Designing a minibinder against bacterial 8-oxo-dGTP diphosphatase

Target, bacterial 8-oxo-dGTP diphosphatase: MTVRIMKPHLQIALALIWREGEVLIAKRASSADHLPDVWEFPGGKIEANETPASAAIREAREETGLKVEVVGARQIIEWNYEARRVTLHPFDCRIVGGKLEAREVAECEFSAPQSLKADNFPIANRGLISDLQKGLFCPIRCQEKGEGN

Starting binder: GPVTMQDLMNAIWWFASSGKERDMKAFASLLNRSELSYDEKLEELRQAREYILKDPPLSPEKRDFFERHHAEIVAEVQRQKAAAQ

Co-folded model of the target and the binder:
């Protein structure tokens, strides 16, 4: 019997959380099948009852303890892995409360965009890493400390 | 609205890849609300499992979580089918 398999198409929100020109990165707990060099931005599944932006805010709180507000949406990213298609919805966020801690992730830290190593991130994220390193759409300008927030 | 095959594939992917009970329950709920017959549900469960486990590999913990709950869902659909005669 031949059955049509429908490739999953996953909708994922990313929270680019900025502090003083640095962005928060996290090492995923689920990838702790000991892939210690795999880093991601906070984020995850967009639930049926939420917008991509509200998913980014919720995931930021769940994974990092930080309360954030979205200050801008970046271009969505579509990537076609072999077994799944993903649509990433990246949002630039500012911190409005909470206390940083690694929740549901193994580690989290703020890093300057220039220190990010694209090879440490999933391939779908690497264009975003390049954009961050060029200063594109950064709500807090890396070269003009303190502006905006 | 009606549960689609895309909805079911997306949900079982999250169930397997997250290892979280809430994603397992979300999948089970969607399957239960679908308009699939019991035989169609069993075939979908078989084919989706084969697809999910093919690539990428799951960690041992997530594979154990997925296999246990997938087997429980299969058994529940089989029980429902038998009760419906």
């Amino acid at each position: 019997m031949t059955v049509r398999i429908m490739k999953p198409h996953l909708q994922i929100a990313l929270a680019l959380i900025w502090r003083e020109g640095e962005v928060l990165i996290a090492k995923r707990a689920s990838s702790a099948d000991h892939l210690p060099d795999v880093w991601e931005f906070p984020g995850g599944k967009i639930e049926a009852n939420e917008t991509p932006a509200s998913a980014a805010i919720r995931e930021a709180r769940e994974e990092t303890g930080l309360k954030v507000e979205v200050v801008g949406a970046r271009q969505i990213i579509e990537w076609n892995y072999e077994a799944r298609r993903v649509t990433l919805h990246p949002f630039d966020c500012r911190i409005v409360g909470g206390k940083l801690e690694a929740r549901e992730v193994a580690e989290c830290e703020f890093s300057a965009p220039q220190s990010l190593k694209a090879d440490n991130f999933p391939i779908a994220n690497r264009g975003l890493i390049s954009d961050l390193q060029k200063g594109l759409f950064c709500p807090i300008r890396c070269q003009e400390k303190g502006e905006g927030n | 609205g009606p549960v689609t095959m895309q909805d079911l594939m997306n949900a079982i992917w999250w169930f397997a890849s997250s290892g979280k009970e809430r994603d397992m329950k979300a999948f089970a709920s969607l399957l239960n609300r679908s308009e699939l017959s019991y035989d169609e549900k069993l075939e979908e469960l078989r084919q989706a499992r084969e697809y999910i486990l093919k690539d990428p590999p799951l960690s041992p913990e997530k594979r154990d979580f997925f296999e246990r709950h997938h087997a429980e869902i299969v058994a529940e659909v089989q029980r429902q089918k038998a009760a419906a005669q």

All structures and binding effects described here are computed, not measured.

What does E61K, a charge reversal in the binder's fourth helix, do to the starting design?

Result: It is predicted to strengthen binding. Neither side chain keeps a steady contact with the target, so the contacts do not explain the gain. This design becomes the current lead.

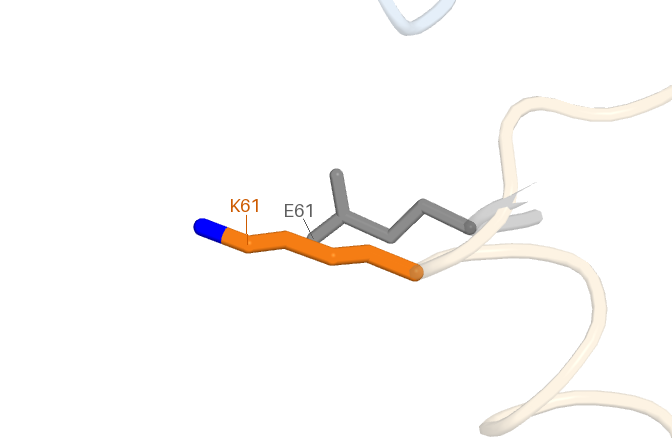
Close-up of E61K, old side chain gray and new one orange, with no target residue (blue elsewhere) near enough to draw. In every panel, a dashed line is a polar contact in that particular model; the discussion ignores those that don't recur across predictions.

How does Q47I, placing a branched hydrophobic residue in helix 3, compare with the current lead?

Result: It is predicted to destabilize the complex greatly. Q47 rests against target I5, whereas isoleucine meets target R4. Binder M9 and Y51 also lose target I5, and binder W13 loses target A83, suggesting that the disturbance spreads.

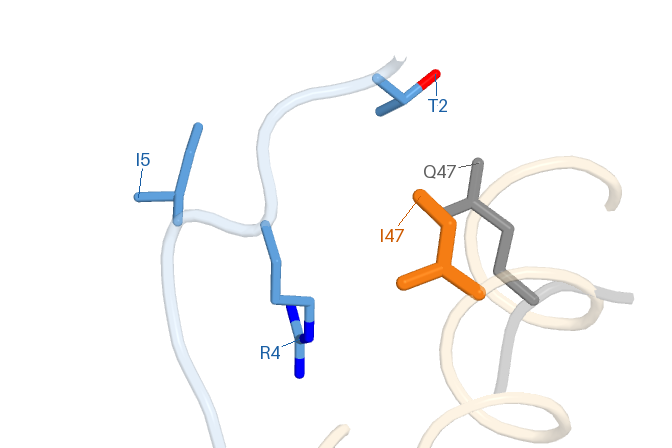
Q47I beside target T2, R4 and I5.

What happens when M9F puts an aromatic ring in helix 1?

Result: The calculation strongly disfavors it. Methionine lies against target I5, M6 and P8. Phenylalanine trades target I5 for K7, and binder W13 loses target A83. A rigid ring may fit this stretch less well than a flexible chain.

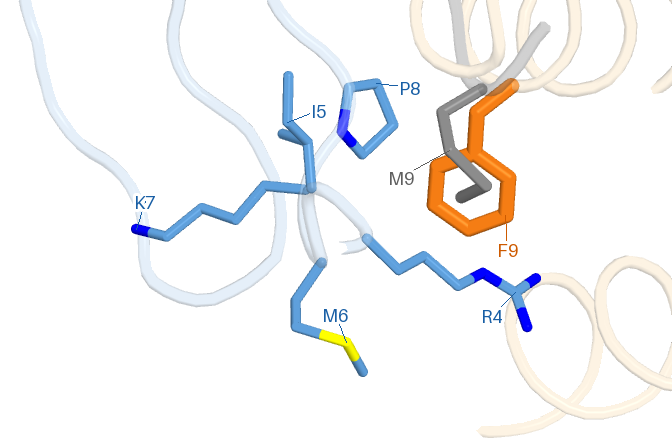
M9F with target residues R4 through P8.

What follows from Y51R, which replaces a ring in helix 3 with a positive charge?

Result: Binding is predicted to weaken sharply. Tyrosine contacts target I5, P8 and A83 and hydrogen-bonds to the A83 backbone. Arginine holds none of these, probably because it suits such a nonpolar patch poorly.

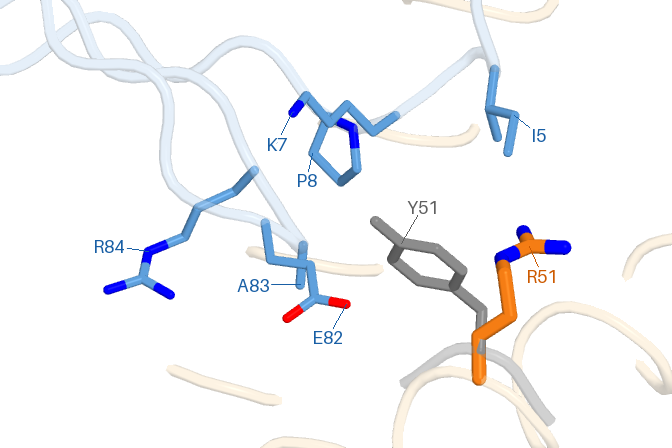
Y51R near target I5, P8 and A83.

How does P56L, in the loop after helix 3, fare?

Result: It is predicted to stabilize the complex. Proline touches target H34 and leucine has no lasting partner, but neighboring binder D55 gains contact with target A83. Removing proline's backbone constraint may let the loop settle differently. P56L joins E61K in the current lead.

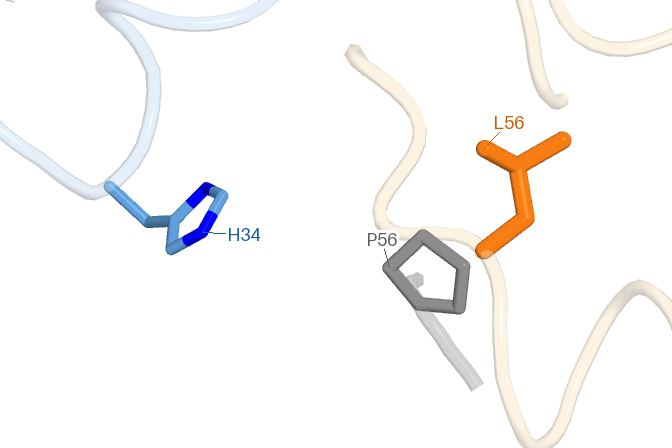
P56L beside target H34.

What does M9W do by bringing the largest side chain into helix 1?

Result: It is predicted to weaken binding greatly. Tryptophan keeps target M6 but gives up I5 and P8. Binder E43, E44 and Q47 lose contacts with target V3, although E44 gains a salt bridge to target R4. The bulk seems to displace the target's N-terminal segment.

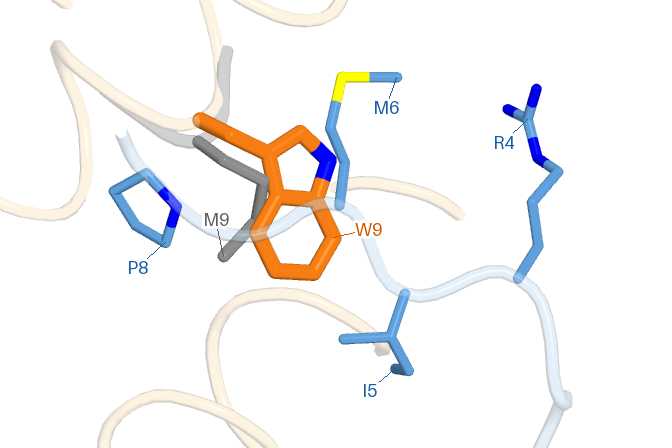
M9W among target R4, I5, M6 and P8.

And what about tryptophan in helix 3, as Q47W?

Result: The calculation disfavors it. In the current lead, glutamine hydrogen-bonds to the backbone of target V3 and sits against V3 and I5. Tryptophan only grazes target R4, perhaps being too large for the same space.

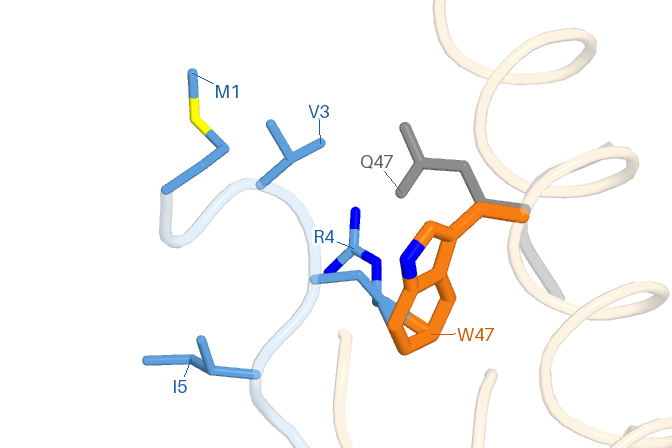
Q47W with target M1, V3, R4 and I5.

How does the complex respond to Q6M, which makes a helix 1 position nonpolar?

Result: It is predicted to be severely destabilized. Glutamine leans on target M6 and hydrogen-bonds to the backbone of target K7. The new design cannot be placed reliably on the target, so its contacts are unknown.

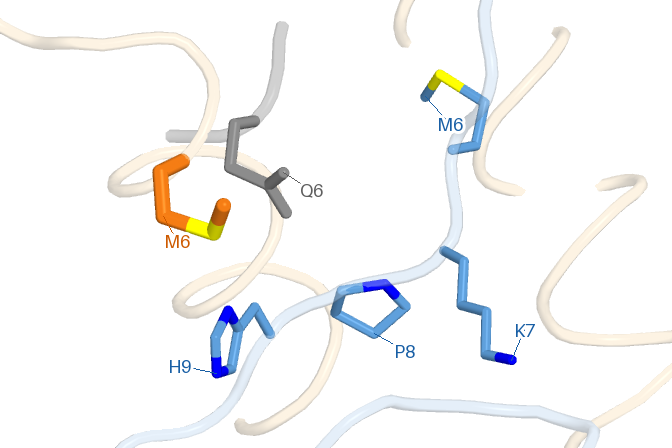
Q6M near target M6, K7, P8 and H9.

What is the effect of M9R, a long charged side chain in helix 1?

Result: It is strongly disfavored by the calculation. No dependable bound arrangement emerges. Methionine's target partners, I5, M6 and P8, are all nonpolar, so burying a charge among them is probably costly.

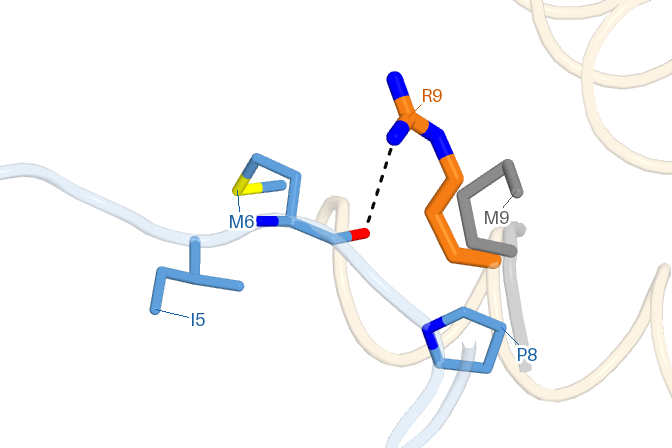
M9R with target I5, M6 and P8.

What comes of reversing a charge in helix 4 with K62D?

Result: It is predicted to weaken binding. Although K62 touches target S30 in the starting design, it has no persistent contact in the current lead, and neither does aspartate. The contacts leave this loss unexplained.

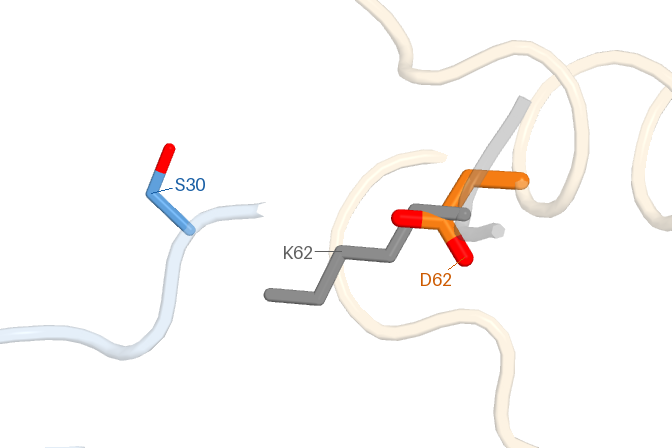
K62D beside target S30.

How does a small hydrophobic residue in helix 3, Y51V, perform?

Result: It is predicted to destabilize the complex markedly. Valine loses tyrosine's packing with target I5, P8 and A83, along with the backbone hydrogen bond. Binder M5 also leaves target M6, and binder E43 and E44 leave target V3. Together with Y51R, this suggests a need for tyrosine's ring, its hydrogen bond, or both.

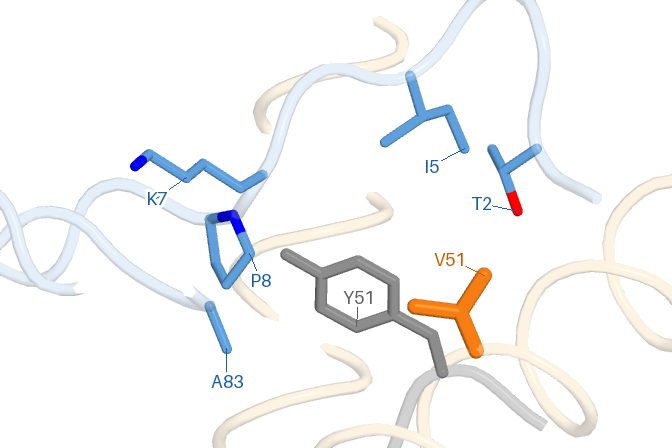
Y51V near target I5, P8 and A83.

What happens when N10H exchanges an amide for a ring in helix 1?

Result: The calculation heavily disfavors it. Asparagine hydrogen-bonds to the backbone of target H9, while the histidine design has no trustworthy placement. The larger ring may not fit so close to the target's main chain.

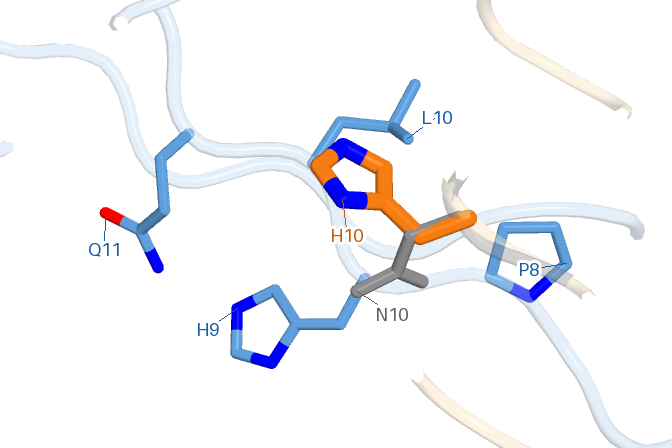
N10H laid onto the earlier design's pose, with target P8, H9, L10 and Q11.

What does leucine do in helix 3, as Q47L?

Result: Predicted binding is about unchanged, and the current lead keeps Q47. Leucine stays against target V3 without the hydrogen bond or the I5 contact, so that bond appears dispensable. Staying on the target's V3 and I5 patch may matter more, since isoleucine and tryptophan both end up at R4.

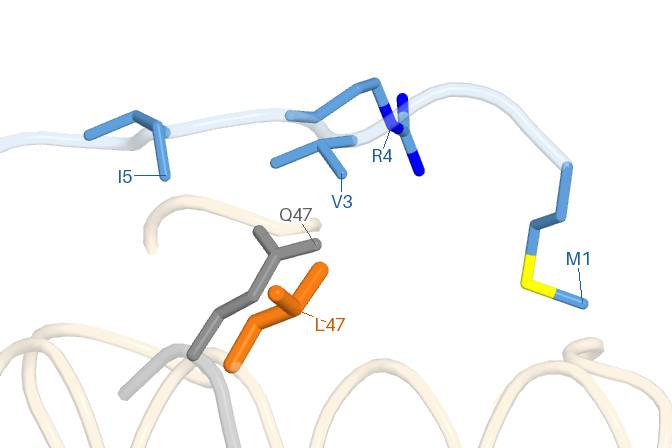
Q47L with target M1, V3, R4 and I5.

What follows when W13A trims a helix 1 side chain to a methyl group?

Result: Binding is predicted to weaken drastically. Tryptophan spans target P8, L10, A83 and R84, linking two separate stretches of the chain. The alanine design finds no reliable position, plausibly because a methyl cannot cover that surface.

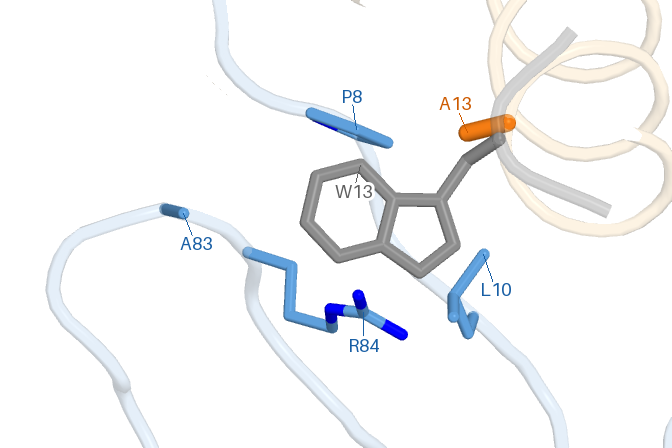
W13A among target P8, L10, A83 and R84.

How does E43Y, replacing an acid in helix 3 with an aromatic residue, turn out?

Result: It is predicted to destabilize the complex greatly. Glutamate lies against target V3, whereas tyrosine finds no steady partner. Binder Y51 gains target R4, but binder E44 and Q47 lose contacts with target V3, and binder M9 loses target I5. The ring may unsettle this whole segment.

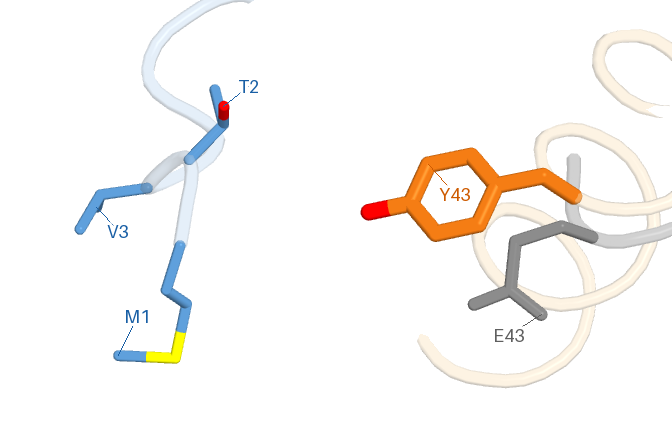
E43Y beside target M1, T2 and V3.

What about E44L, which makes the adjacent helix 3 position hydrophobic?

Result: The calculation favors it. Glutamate rests on target V3, while leucine lightly brushes V3 and I5. Such faint contacts explain little, though removing a charge beside nonpolar residues may help. E44L is added to the current lead.

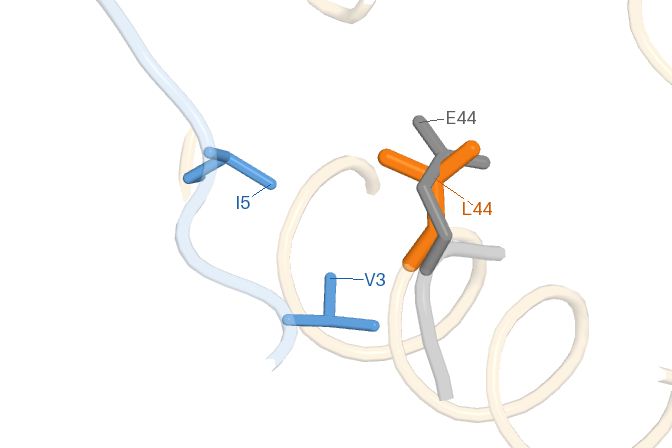
E44L with target V3 and I5.

What does Q6E do by turning an amide in helix 1 into an acid?

Result: The calculation is essentially indifferent, and Q6 stays. Glutamate keeps target M6 but loses the hydrogen bond to target K7, while binder N10 gains contact with target L10. Set against Q6M, this suggests that a polar side chain of glutamine's shape matters more than that particular bond.

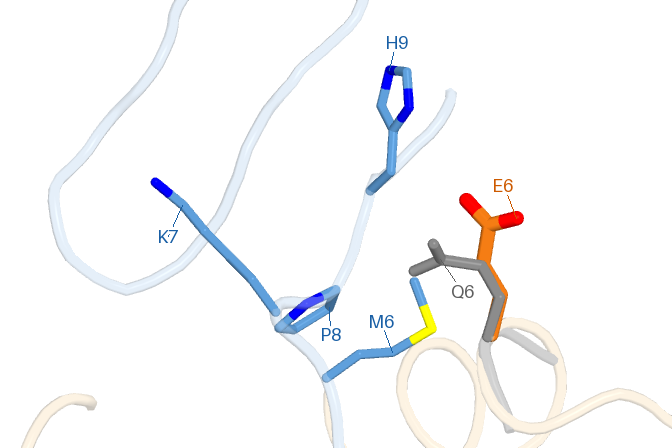
Q6E near target M6, K7, P8 and H9.

The best design overall carries E44L, P56L and E61K and is predicted to bind much more strongly than the start: GPVTMQDLMNAIWWFASSGKERDMKAFASLLNRSELSYDEKLELLRQAREYILKDLPLSPKKRDFFERHHAEIVAEVQRQKAAAQ

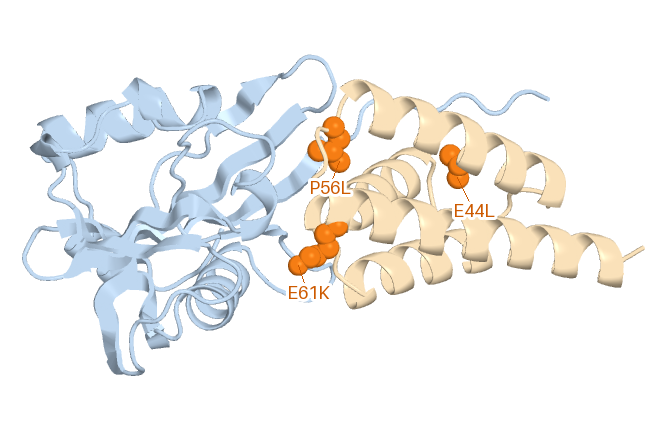
The final complex, with the target pale blue, the binder pale orange and the changed side chains as orange spheres.

The predictions favor a binder that holds the target's N-terminal stretch and its A83 loop with helices 1 and 3. In helix 1, they favor flexible, nonpolar M9 against target I5 and M6, compact N10 bonded to the backbone of target H9, and the broad ring of W13 across target P8, L10, A83 and R84. Binder position 6 accepts glutamine or glutamate. In helix 3, they favor Y51 across target I5, P8 and A83, with E43 and either glutamine or leucine at position 47 beside target V3. The packing of binder W14 and the salt bridges of binder K20, R22 and D23 also belong to the modelled interface but remain untested.

The calculation disfavors rings or arginine at binder position 9, methionine at 6, histidine at 10, alanine at 13, tyrosine at 43, isoleucine or tryptophan at 47, arginine or valine at 51, and aspartate at 62. The predicted gains come from L44, L56 and K61, which touch the target lightly or not at all and leave the central side chains in place.